Nanobody side chains at the surface of the Trp operon repressor

The nanobody covers a patch of the Trp operon repressor, from Pseudomonadota, made of helical segments and the loops that follow them. Alanines and leucines lie here among charged side chains and accessible backbone groups.

The target sequence is: MKNEDYKALCDALLTIEDAESMNAFLRDLCTPNEYAAFVERWRVCRLLAKEQYSYREIHALTGASLTTIGRVARFLKDENNNGYTAVLAKIDQA

The starting nanobody is: QVQLVESGGALVQPGGSLRLSCAASGFTSRINVMRWYRQAPGKEREWVAGIIAIKNAASYEDSVKGRFTISRDDARNTVYLQMNSLKPEDTAVYYCAAVQYPAGSISTDVTYWGQGTQVTVSS

Structure prediction before any mutation:
């Protein structure tokens, strides 16, 4: 898979201007399991960002596996993509 | 009593630099996100930059990337905005915001605002 293919998908996402349209696109693009996994990872990310919960507590609140929670934590705290942190720095989550 | 006080706004020539400060006081728990917004007369307030406490990760609005740098001094509960290569379109009142994530709710944020500091870029 080439970088231009990754960019083409990102460019398509950037045309979408509201949550209803984004939900529709993601439901067409993803299997139900794939989209559910995205939602789960974002829920875990938000809980990790509060810095008030252990992994076991996040598992209890979300049902997410400890492996999933650990992976999200690594990308939030350690990896240099900065996708989660850029969104959290900008968007109101209320 | 929670308070945010911005300072450092001034009149500056195009191409110049300014450093804004936002001192936070009265917070009894961690401030999860610190942000800068700006508002020009007759326009909507717009997000400029933000920094999240986790790894002090910073993000910027596209028009300021490479020119502005947000940073945080946790010991002083102060956030800074270093503004370089200033342009007339950067003229605005700059507002500091502090965001806390209250315990027990994933969907609720609490945002506190400063009073703002004027930045004017003019020859």
């Amino acid at each position: 898979m080439k970088n231009e293919d990754y960019k083409a998908l990102c460019d398509a996402l950037l045309t979408i201007e509201d949550a209803e349209s984004m939900n529709a696109f993601l439901r067409d693009l993803c299997t139900p399991n794939e989209y559910a996994a995205f939602v789960e990872r974002w829920r875990v990310c938000r809980l990790l960002a509060k810095e008030q919960y252990s992994y076991r507590e996040i598992h209890a609140l979300t049902g997410a596996s400890l492996t999933t929670i650990g992976r999200v934590a690594r990308f939030l705290k350690d990896e240099n993509n900065n996708g989660y942190t850029a969104v959290l720095a900008k968007i109101d989550q209320a | 009593q929670v308070q945010l006080v911005e300072s450092g706004g001034a009149l500056v020539q195009p191409g110049g630099s300014l450093r804004l400060s936002c001192a936070a006081s009265g917070f009894t728990s961690r401030i999860n996100v610190m942000r800068w917004y700006r508002q020009a007369p007759g326009k909507e307030r717009e997000w400029v930059a933000g920094i999240i406490a986790i790894k002090n990760a910073a993000s910027y609005e596209d028009s300021v990337k490479g020119r502005f740098t947000i940073s945080r001094d946790d010991a002083r509960n102060t956030v800074y905005l270093q503004m370089n290569s200033l342009k007339p379109e950067d003229t605005a009142v700059y507002y500091c915001a502090a965001v806390q994530y209250p315990a027990g709710s994933i969907s609720t944020d609490v945002t506190y605002w400063g009073q703002g500091t004027q930045v004017t870029v003019s020859s």

Numbering runs sequentially along each chain, without an antibody scheme. All structures and changes in binding described here are computed, and none is confirmed by experiment.

At the outset, the binder's CDR1 reaches target Glu51 and the stretch from Ala89 to Asp92, assisted by framework Trp47. CDR2 lies against target Leu76, Lys77, Thr85 and Leu88, while CDR3 follows the target from Leu47 to Gln52. Each step applies swaps to the baseline, the best binder so far.

The first step is Arg30→Met + Arg35→Lys. Arg30 forms a salt bridge with target Glu51, while Arg35 pairs with target Asp92 and hydrogen-bonds to nearby backbone. Predicted affinity is essentially unchanged, and the baseline stays. Both salt bridges disappear, but Lys35 bonds to the backbone of target Lys90 and Ile91, suggesting that these charge pairs contribute little net benefit.

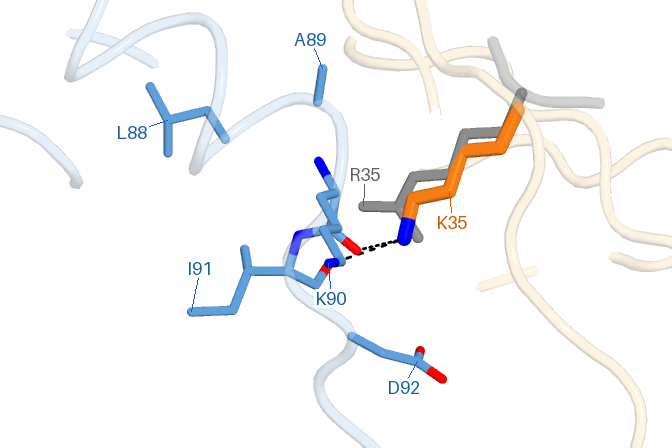
Arg35→Lys beside target Leu88 to Asp92, with the old side chain gray, the new one orange and target residues blue. Each close-up shows one of several predicted models, with close polar atoms joined by dashes; a bond that most other predictions lack is treated as absent in the text.

Pro102→Leu + Ser107→Tyr + Thr108→Ser + Thr111→Ile alters CDR3. The backbone of Pro102 bonds to target Lys50, Ser107 grazes target Gln93 and Ala94, and neither threonine makes steady contact. Predicted affinity increases greatly, and this becomes the baseline. Leu102 keeps the backbone bond, while Tyr107 rests against target Arg46 and Gln93 and bonds to Arg46 through its backbone. A ring covering these long side chains plausibly explains the gain, although no swap is isolated.

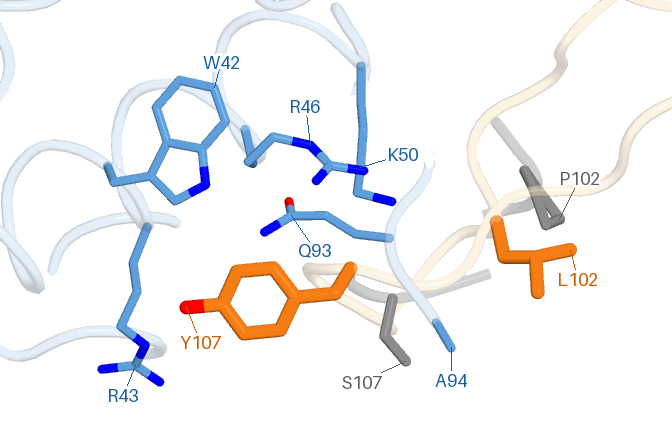
Ser107→Tyr and Pro102→Leu with target Arg46, Lys50 and Gln93.

In Ala53→Ser + Lys55→Phe + Leu102→Gln + Ala103→Asn, both alanines start with little or no contact. Leu102 bonds to target Lys50, and Lys55 touches target Lys77 while bonding to Asn82 and the Glu79 backbone. The variant underperforms heavily in silico, with no reliable placement on the target. Phenylalanine cannot donate lysine's hydrogen bonds, which may contribute.

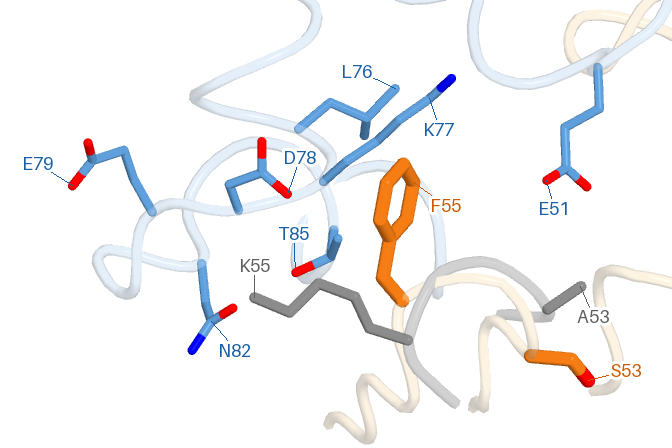
Lys55→Phe and Ala53→Ser, overlaid on the earlier pose, near target Lys77, Glu79 and Asn82.

Tyr101→Phe + Ile106→Asp changes a ring lying on target Ala49 and Lys50 and an isoleucine lying on target Arg43, Arg46 and Leu47. Predicted affinity decreases sharply. Phe101 still finds target Ala49 and Leu88, but Asp106 only brushes Arg46. Despite its arginines, this patch seems to prefer nonpolar packing to a short acid.

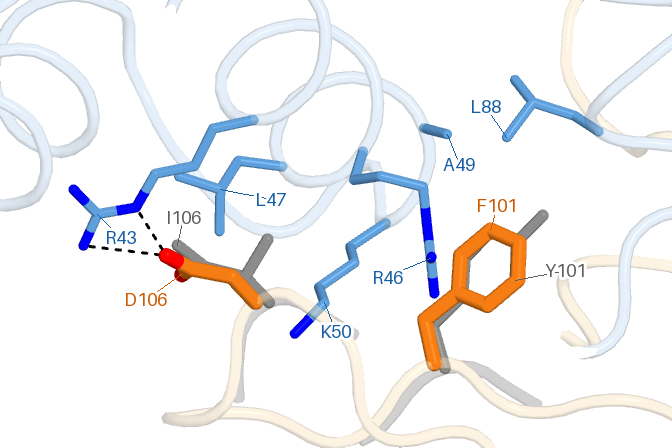
Tyr101→Phe and Ile106→Asp with target Arg43, Arg46, Leu47 and Ala49.

Next comes Ser59→Met + Leu102→Val + Ser105→Arg + Tyr107→Thr. Ser59 touches target Ala86, the backbones of Leu102 and Ser105 bond to target Lys50, and Tyr107 covers target Arg46 and Gln93. A large decrease in predicted affinity follows. The complex is too uncertain to interpret, though losing the ring and crowding the loop are possible causes.

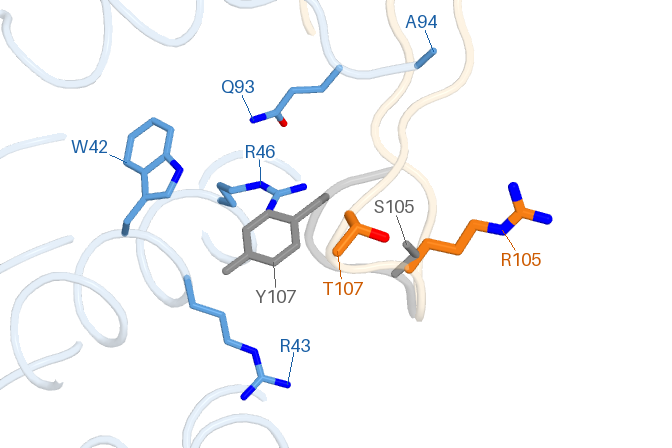
Tyr107→Thr and Ser105→Arg with target Arg43, Arg46 and Gln93.

Ile52→Val + Leu102→Ile + Ser105→Asn + Tyr107→Ile changes the same three CDR3 residues, plus an isoleucine resting on target Thr85, Leu88 and Ala89. It underperforms by a wide margin in silico. Val52 retains its partners, but both backbone bonds to target Lys50 vanish, as do the ring's packing and part of binder Ile106's. The damage therefore probably lies in CDR3.

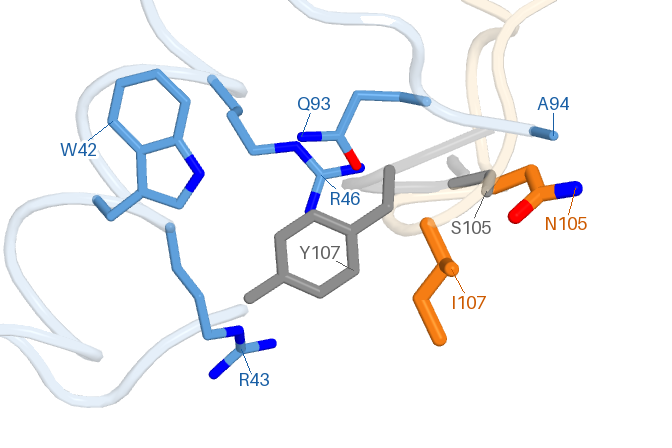
Tyr107→Ile and Ser105→Asn with target Arg43, Arg46 and Gln93.

With Arg30→Thr + Ser59→Asp, the swaps fall on the partners of target Glu51 and Ala86, respectively. Predicted affinity decreases. The binder adopts a different pose, in which Thr30 has no steady partner and Asp59 pairs with target Lys50 and bonds to Tyr53. These new contacts apparently fail to compensate for the original arrangement.

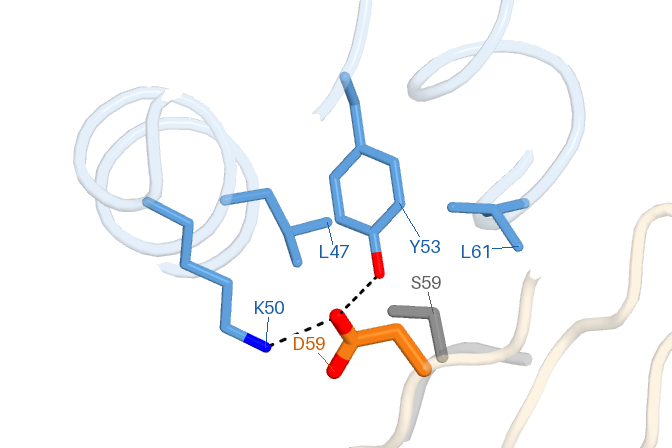
Ser59→Asp near target Leu47, Lys50 and Tyr53, with the old binder overlaid on the new pose.

Val33→Met + Arg35→Asp concerns CDR1, where Val33 touches target Ala89 and Arg35 engages target Asp92 and the backbone of Leu88, Ala89 and Ile91. Predicted affinity decreases steeply, and no dependable complex emerges. An acid facing backbone carbonyls and another acid is probably unfavorable, and methionine may add crowding.

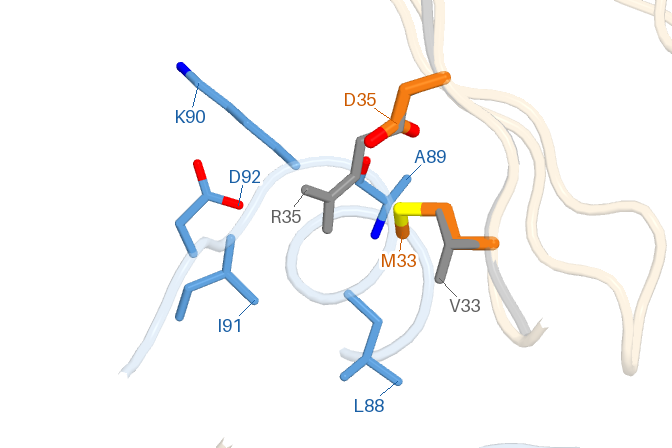
Arg35→Asp and Val33→Met, overlaid on the earlier pose, beside target Leu88 to Asp92.

Arg30→Gln + Arg35→Lys + Gly50→Glu + Leu102→Asp replaces the partners of target Glu51, Asp92 and Lys50, along with a glycine that skims target Ala89. The design greatly underperforms in silico and cannot be placed with confidence. Since Lys35 is tolerated in the first step, suspicion falls more on the new acids, particularly a glutamate where there may be little room.

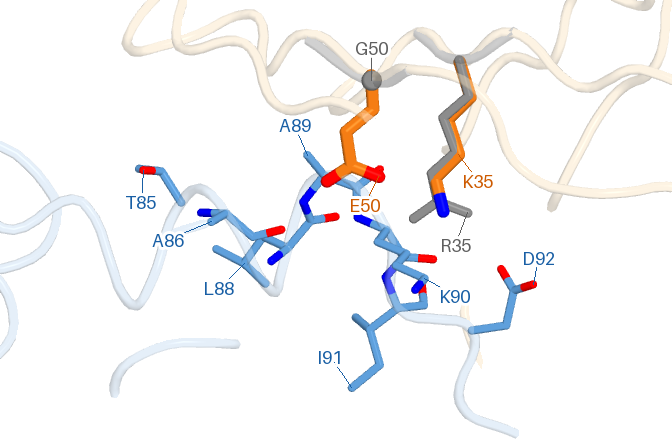
Arg35→Lys and Gly50→Glu, overlaid on the earlier pose, near target Ala89, Ile91 and Asp92.

In Gly50→Arg + Ser59→Asn + Leu102→Val + Ile111→Leu, Gly50 and Ile111 only graze target Ala89 and Asp92, while Ser59 and Leu102 contact target Ala86 and Lys50. The decrease in predicted affinity is large, and the binding geometry is unresolved. Bulk at binder position 50 is again a candidate, though no contacts establish this.

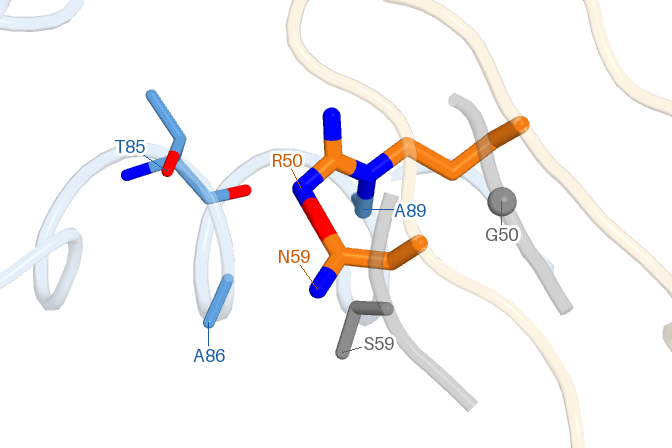
Gly50→Arg and Ser59→Asn with target Thr85, Ala86 and Ala89.

Ala103→Gly + Tyr107→Arg exchanges an alanine lightly touching target Gln52 and Tyr53 and the ring over target Arg46. Predicted affinity decreases strongly, leaving no trustworthy pose. Arg107 might repel target Arg46, and glycine might make the loop too flexible.

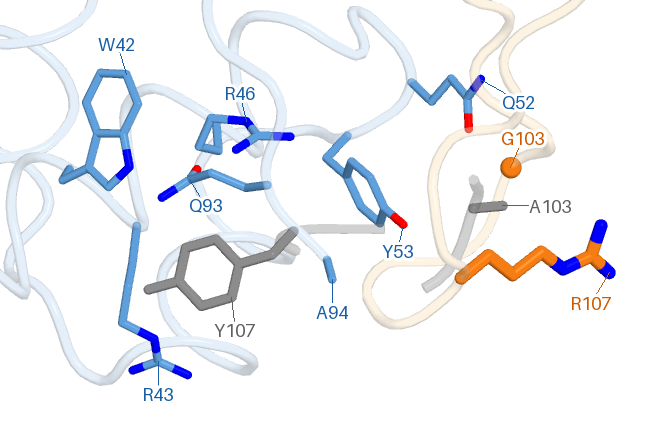
Tyr107→Arg and Ala103→Gly, overlaid on the earlier pose, with target Arg46, Tyr53 and Gln93.

Leu102→Gln + Ser105→Gln + Ile106→Gln + Tyr107→Val involves both backbone partners of target Lys50 and both residues packed around target Arg46. In silico it underperforms severely. Gln102 keeps its bond, but the other three lose nearly all contact, and the pose shifts, separating binder Trp47 from target Ala89. CDR3 packing may thus help seat the whole nanobody.

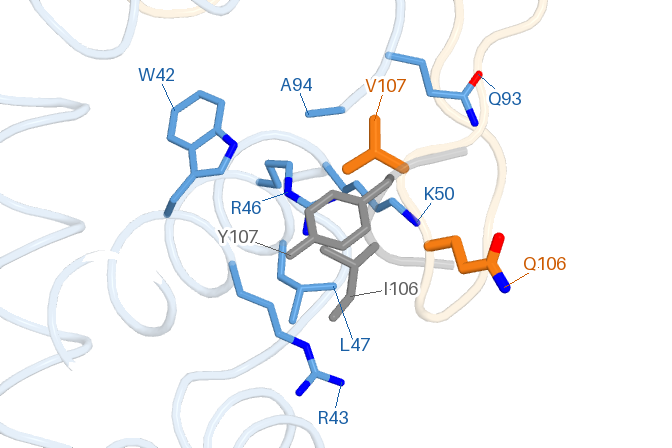
Tyr107→Val and Ile106→Gln with target Arg43, Arg46, Leu47 and Lys50.

Ser59→Tyr + Tyr101→Trp enlarges one residue on target Ala86 and another on target Ala49 and Lys50. Predicted affinity decreases. Tyr59 adds contacts with target Thr85 and Ala89, and Trp101 reaches target Leu88, but binder Trp47 loses Ala89 and binder Ile54 loses target Glu51. The larger rings seem to gain contacts at the expense of existing ones.

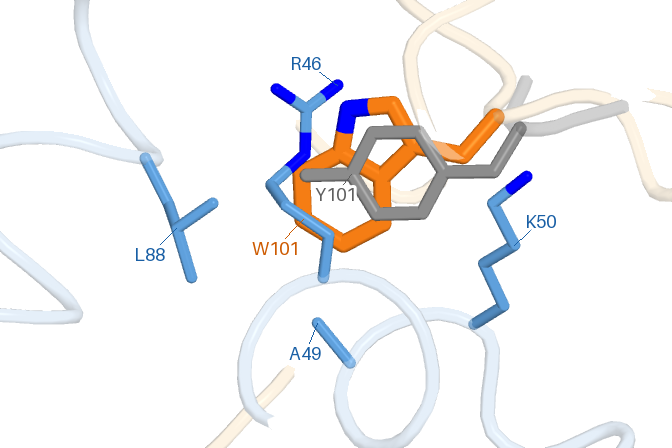
Tyr101→Trp with target Ala49, Lys50 and Leu88.

Ile54→Lys + Lys55→Ser acts on CDR2. Ile54 nestles among target Ala49, Glu51, Leu76 and Lys77, and Lys55 bonds to target Glu79 and Asn82. The pair underperforms greatly in silico, without a credible bound arrangement. Likely liabilities are a charge in a partly nonpolar site and a serine too short to reach lysine's partners.

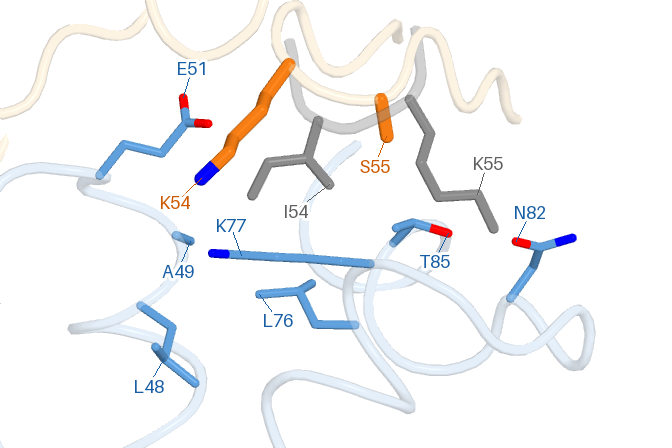
Lys55→Ser and Ile54→Lys, overlaid on the earlier pose, near target Ala49, Leu76, Lys77 and Asn82.

Ala53→His + Ala103→Arg replaces one alanine without a steady partner and another that brushes target Gln52 and Tyr53. Predicted affinity increases, and both swaps enter the baseline. His53 hydrogen-bonds to target Glu51, while Arg103 lies on target Tyr53, bonds to the Gln52 backbone and forms a salt bridge with Glu57. Either or both may help by reaching polar groups beyond alanine's range.

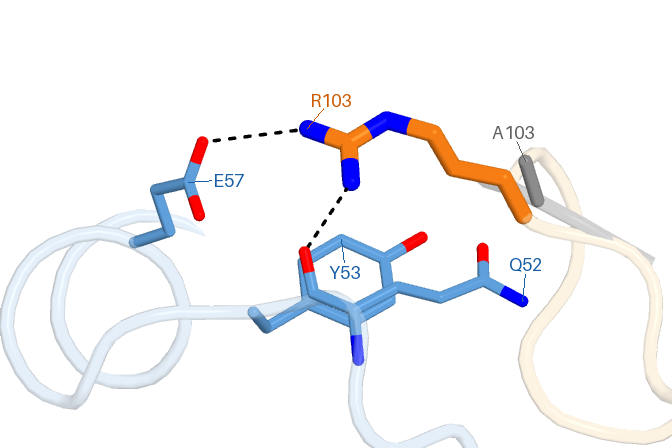
Ala103→Arg with target Gln52, Tyr53 and Glu57.

Arg35→Phe + His53→Lys + Tyr101→Leu + Tyr107→Asp changes residues that contact, respectively, the target's backbone around Ala89, its Glu51, its Ala49 and Lys50, and its Arg46. Predicted affinity decreases sharply, and the placement becomes uncertain. Losing arginine's hydrogen bonds and two packed rings together is a plausible cause.

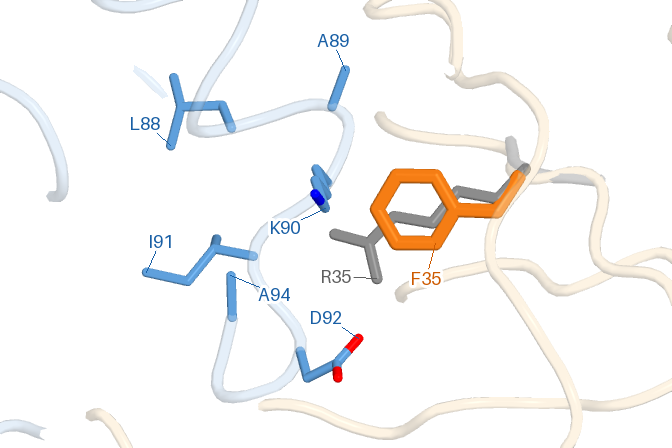
Arg35→Phe, overlaid on the earlier pose, beside target Leu88 to Asp92.

In Ser29→Phe + Ile52→Val + Tyr101→Phe + Leu102→Pro, Ser29 has no steady contact and Ile52 rests on target Thr85, Leu88 and Ala89. Tyr101 covers target Ala49 and Lys50, and Leu102 bonds to that lysine. The variant outperforms the baseline in silico and replaces it. Val52 and Pro102 preserve their predecessors' contacts, and Phe29 still has none. Phe101 adds packing against target Leu88 and a backbone bond to Gln52, while binder Asn32 gains a bond to the target Ala49 backbone. A less polar ring and a stiffer loop may improve the fit. The presence of Phe101 here also points to Asp106 as the likelier cause of their earlier joint loss.

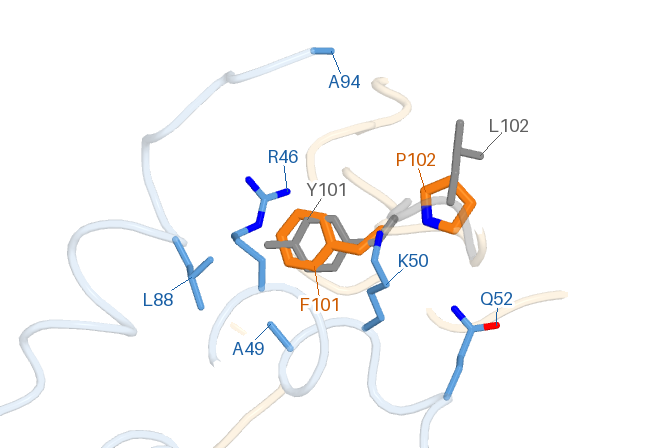
Tyr101→Phe and Leu102→Pro with target Ala49, Lys50, Gln52 and Leu88.

Lys55→His + Asp109→Thr replaces the lysine engaging target Lys77, Glu79 and Asn82 and an aspartate that pairs with target Arg46 but lies near target Asp92. There is a large decrease in predicted affinity, with no convincing pose. Any relief of repulsion between the acids seems outweighed by losing the salt bridge, lysine's reach, or both.

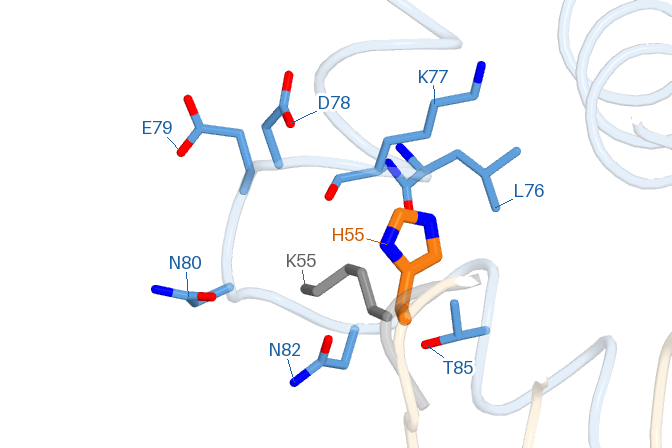
Lys55→His, overlaid on the earlier pose, near target Lys77, Glu79 and Asn82.

Val52→Met + His53→Arg + Ser59→Arg + Phe101→Gln alters two small residues on the target helix around Ala86, the partner of target Glu51, and the ring on target Ala49, Lys50 and Leu88. It underperforms heavily in silico, and no reliable complex is obtained. Crowding in CDR2 and lost aromatic packing could each contribute.

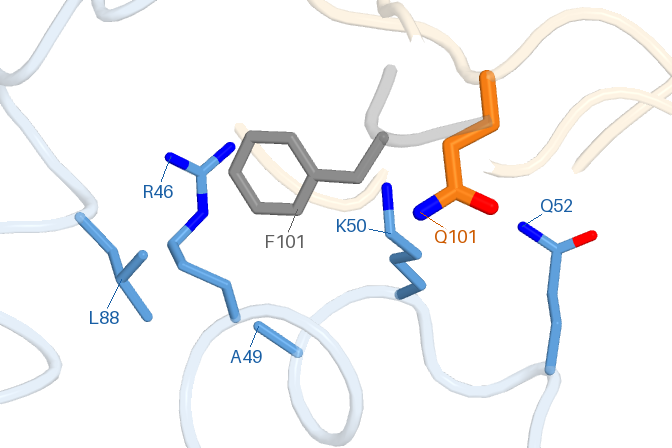
Phe101→Gln, overlaid on the earlier pose, with target Ala49, Lys50 and Leu88.

The best design overall carries Ser29→Phe + Ile52→Val + Ala53→His + Tyr101→Phe + Ala103→Arg + Ser107→Tyr + Thr108→Ser + Thr111→Ile, with the original proline restored at 102. It far outperforms the starting nanobody in silico, and its interface is modelled with confidence.

Its sequence is: QVQLVESGGALVQPGGSLRLSCAASGFTFRINVMRWYRQAPGKEREWVAGIVHIKNAASYEDSVKGRFTISRDDARNTVYLQMNSLKPEDTAVYYCAAVQFPRGSIYSDVIYWGQGTQVTVSS

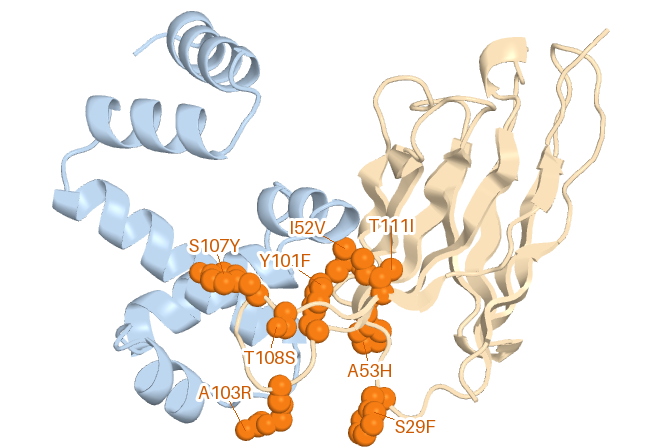
The final complex, with the target pale blue, the binder pale orange and side chains that differ from the start shown as orange spheres.

Against this target, the predictions favor a CDR3 that combines nonpolar packing with backbone hydrogen bonds. Binder Phe101 covers target Ala49 and Leu88, an aliphatic residue at 106 and an aromatic one at 107 surround target Arg46, and the backbone at 102, 105 and 106 holds target Lys50. At the rim, they favor polar side chains with enough reach, namely His53 toward target Glu51 together with Arg103 toward target Tyr53 and Glu57.

Elsewhere, the favored binders keep a positive hydrogen-bond donor at 35 and Trp47 near target Ala89, branched nonpolar residues at 52 and 54, Lys55 toward target Glu79 and Asn82, and Asp109 near target Arg46. The predictions disfavor bulk at binder position 50, replacing the small serines at 59 and 105, polar residues at 54 or 106, and removing the rings at 101 or 107. Because every step combines swaps, these preferences for single positions remain inferences.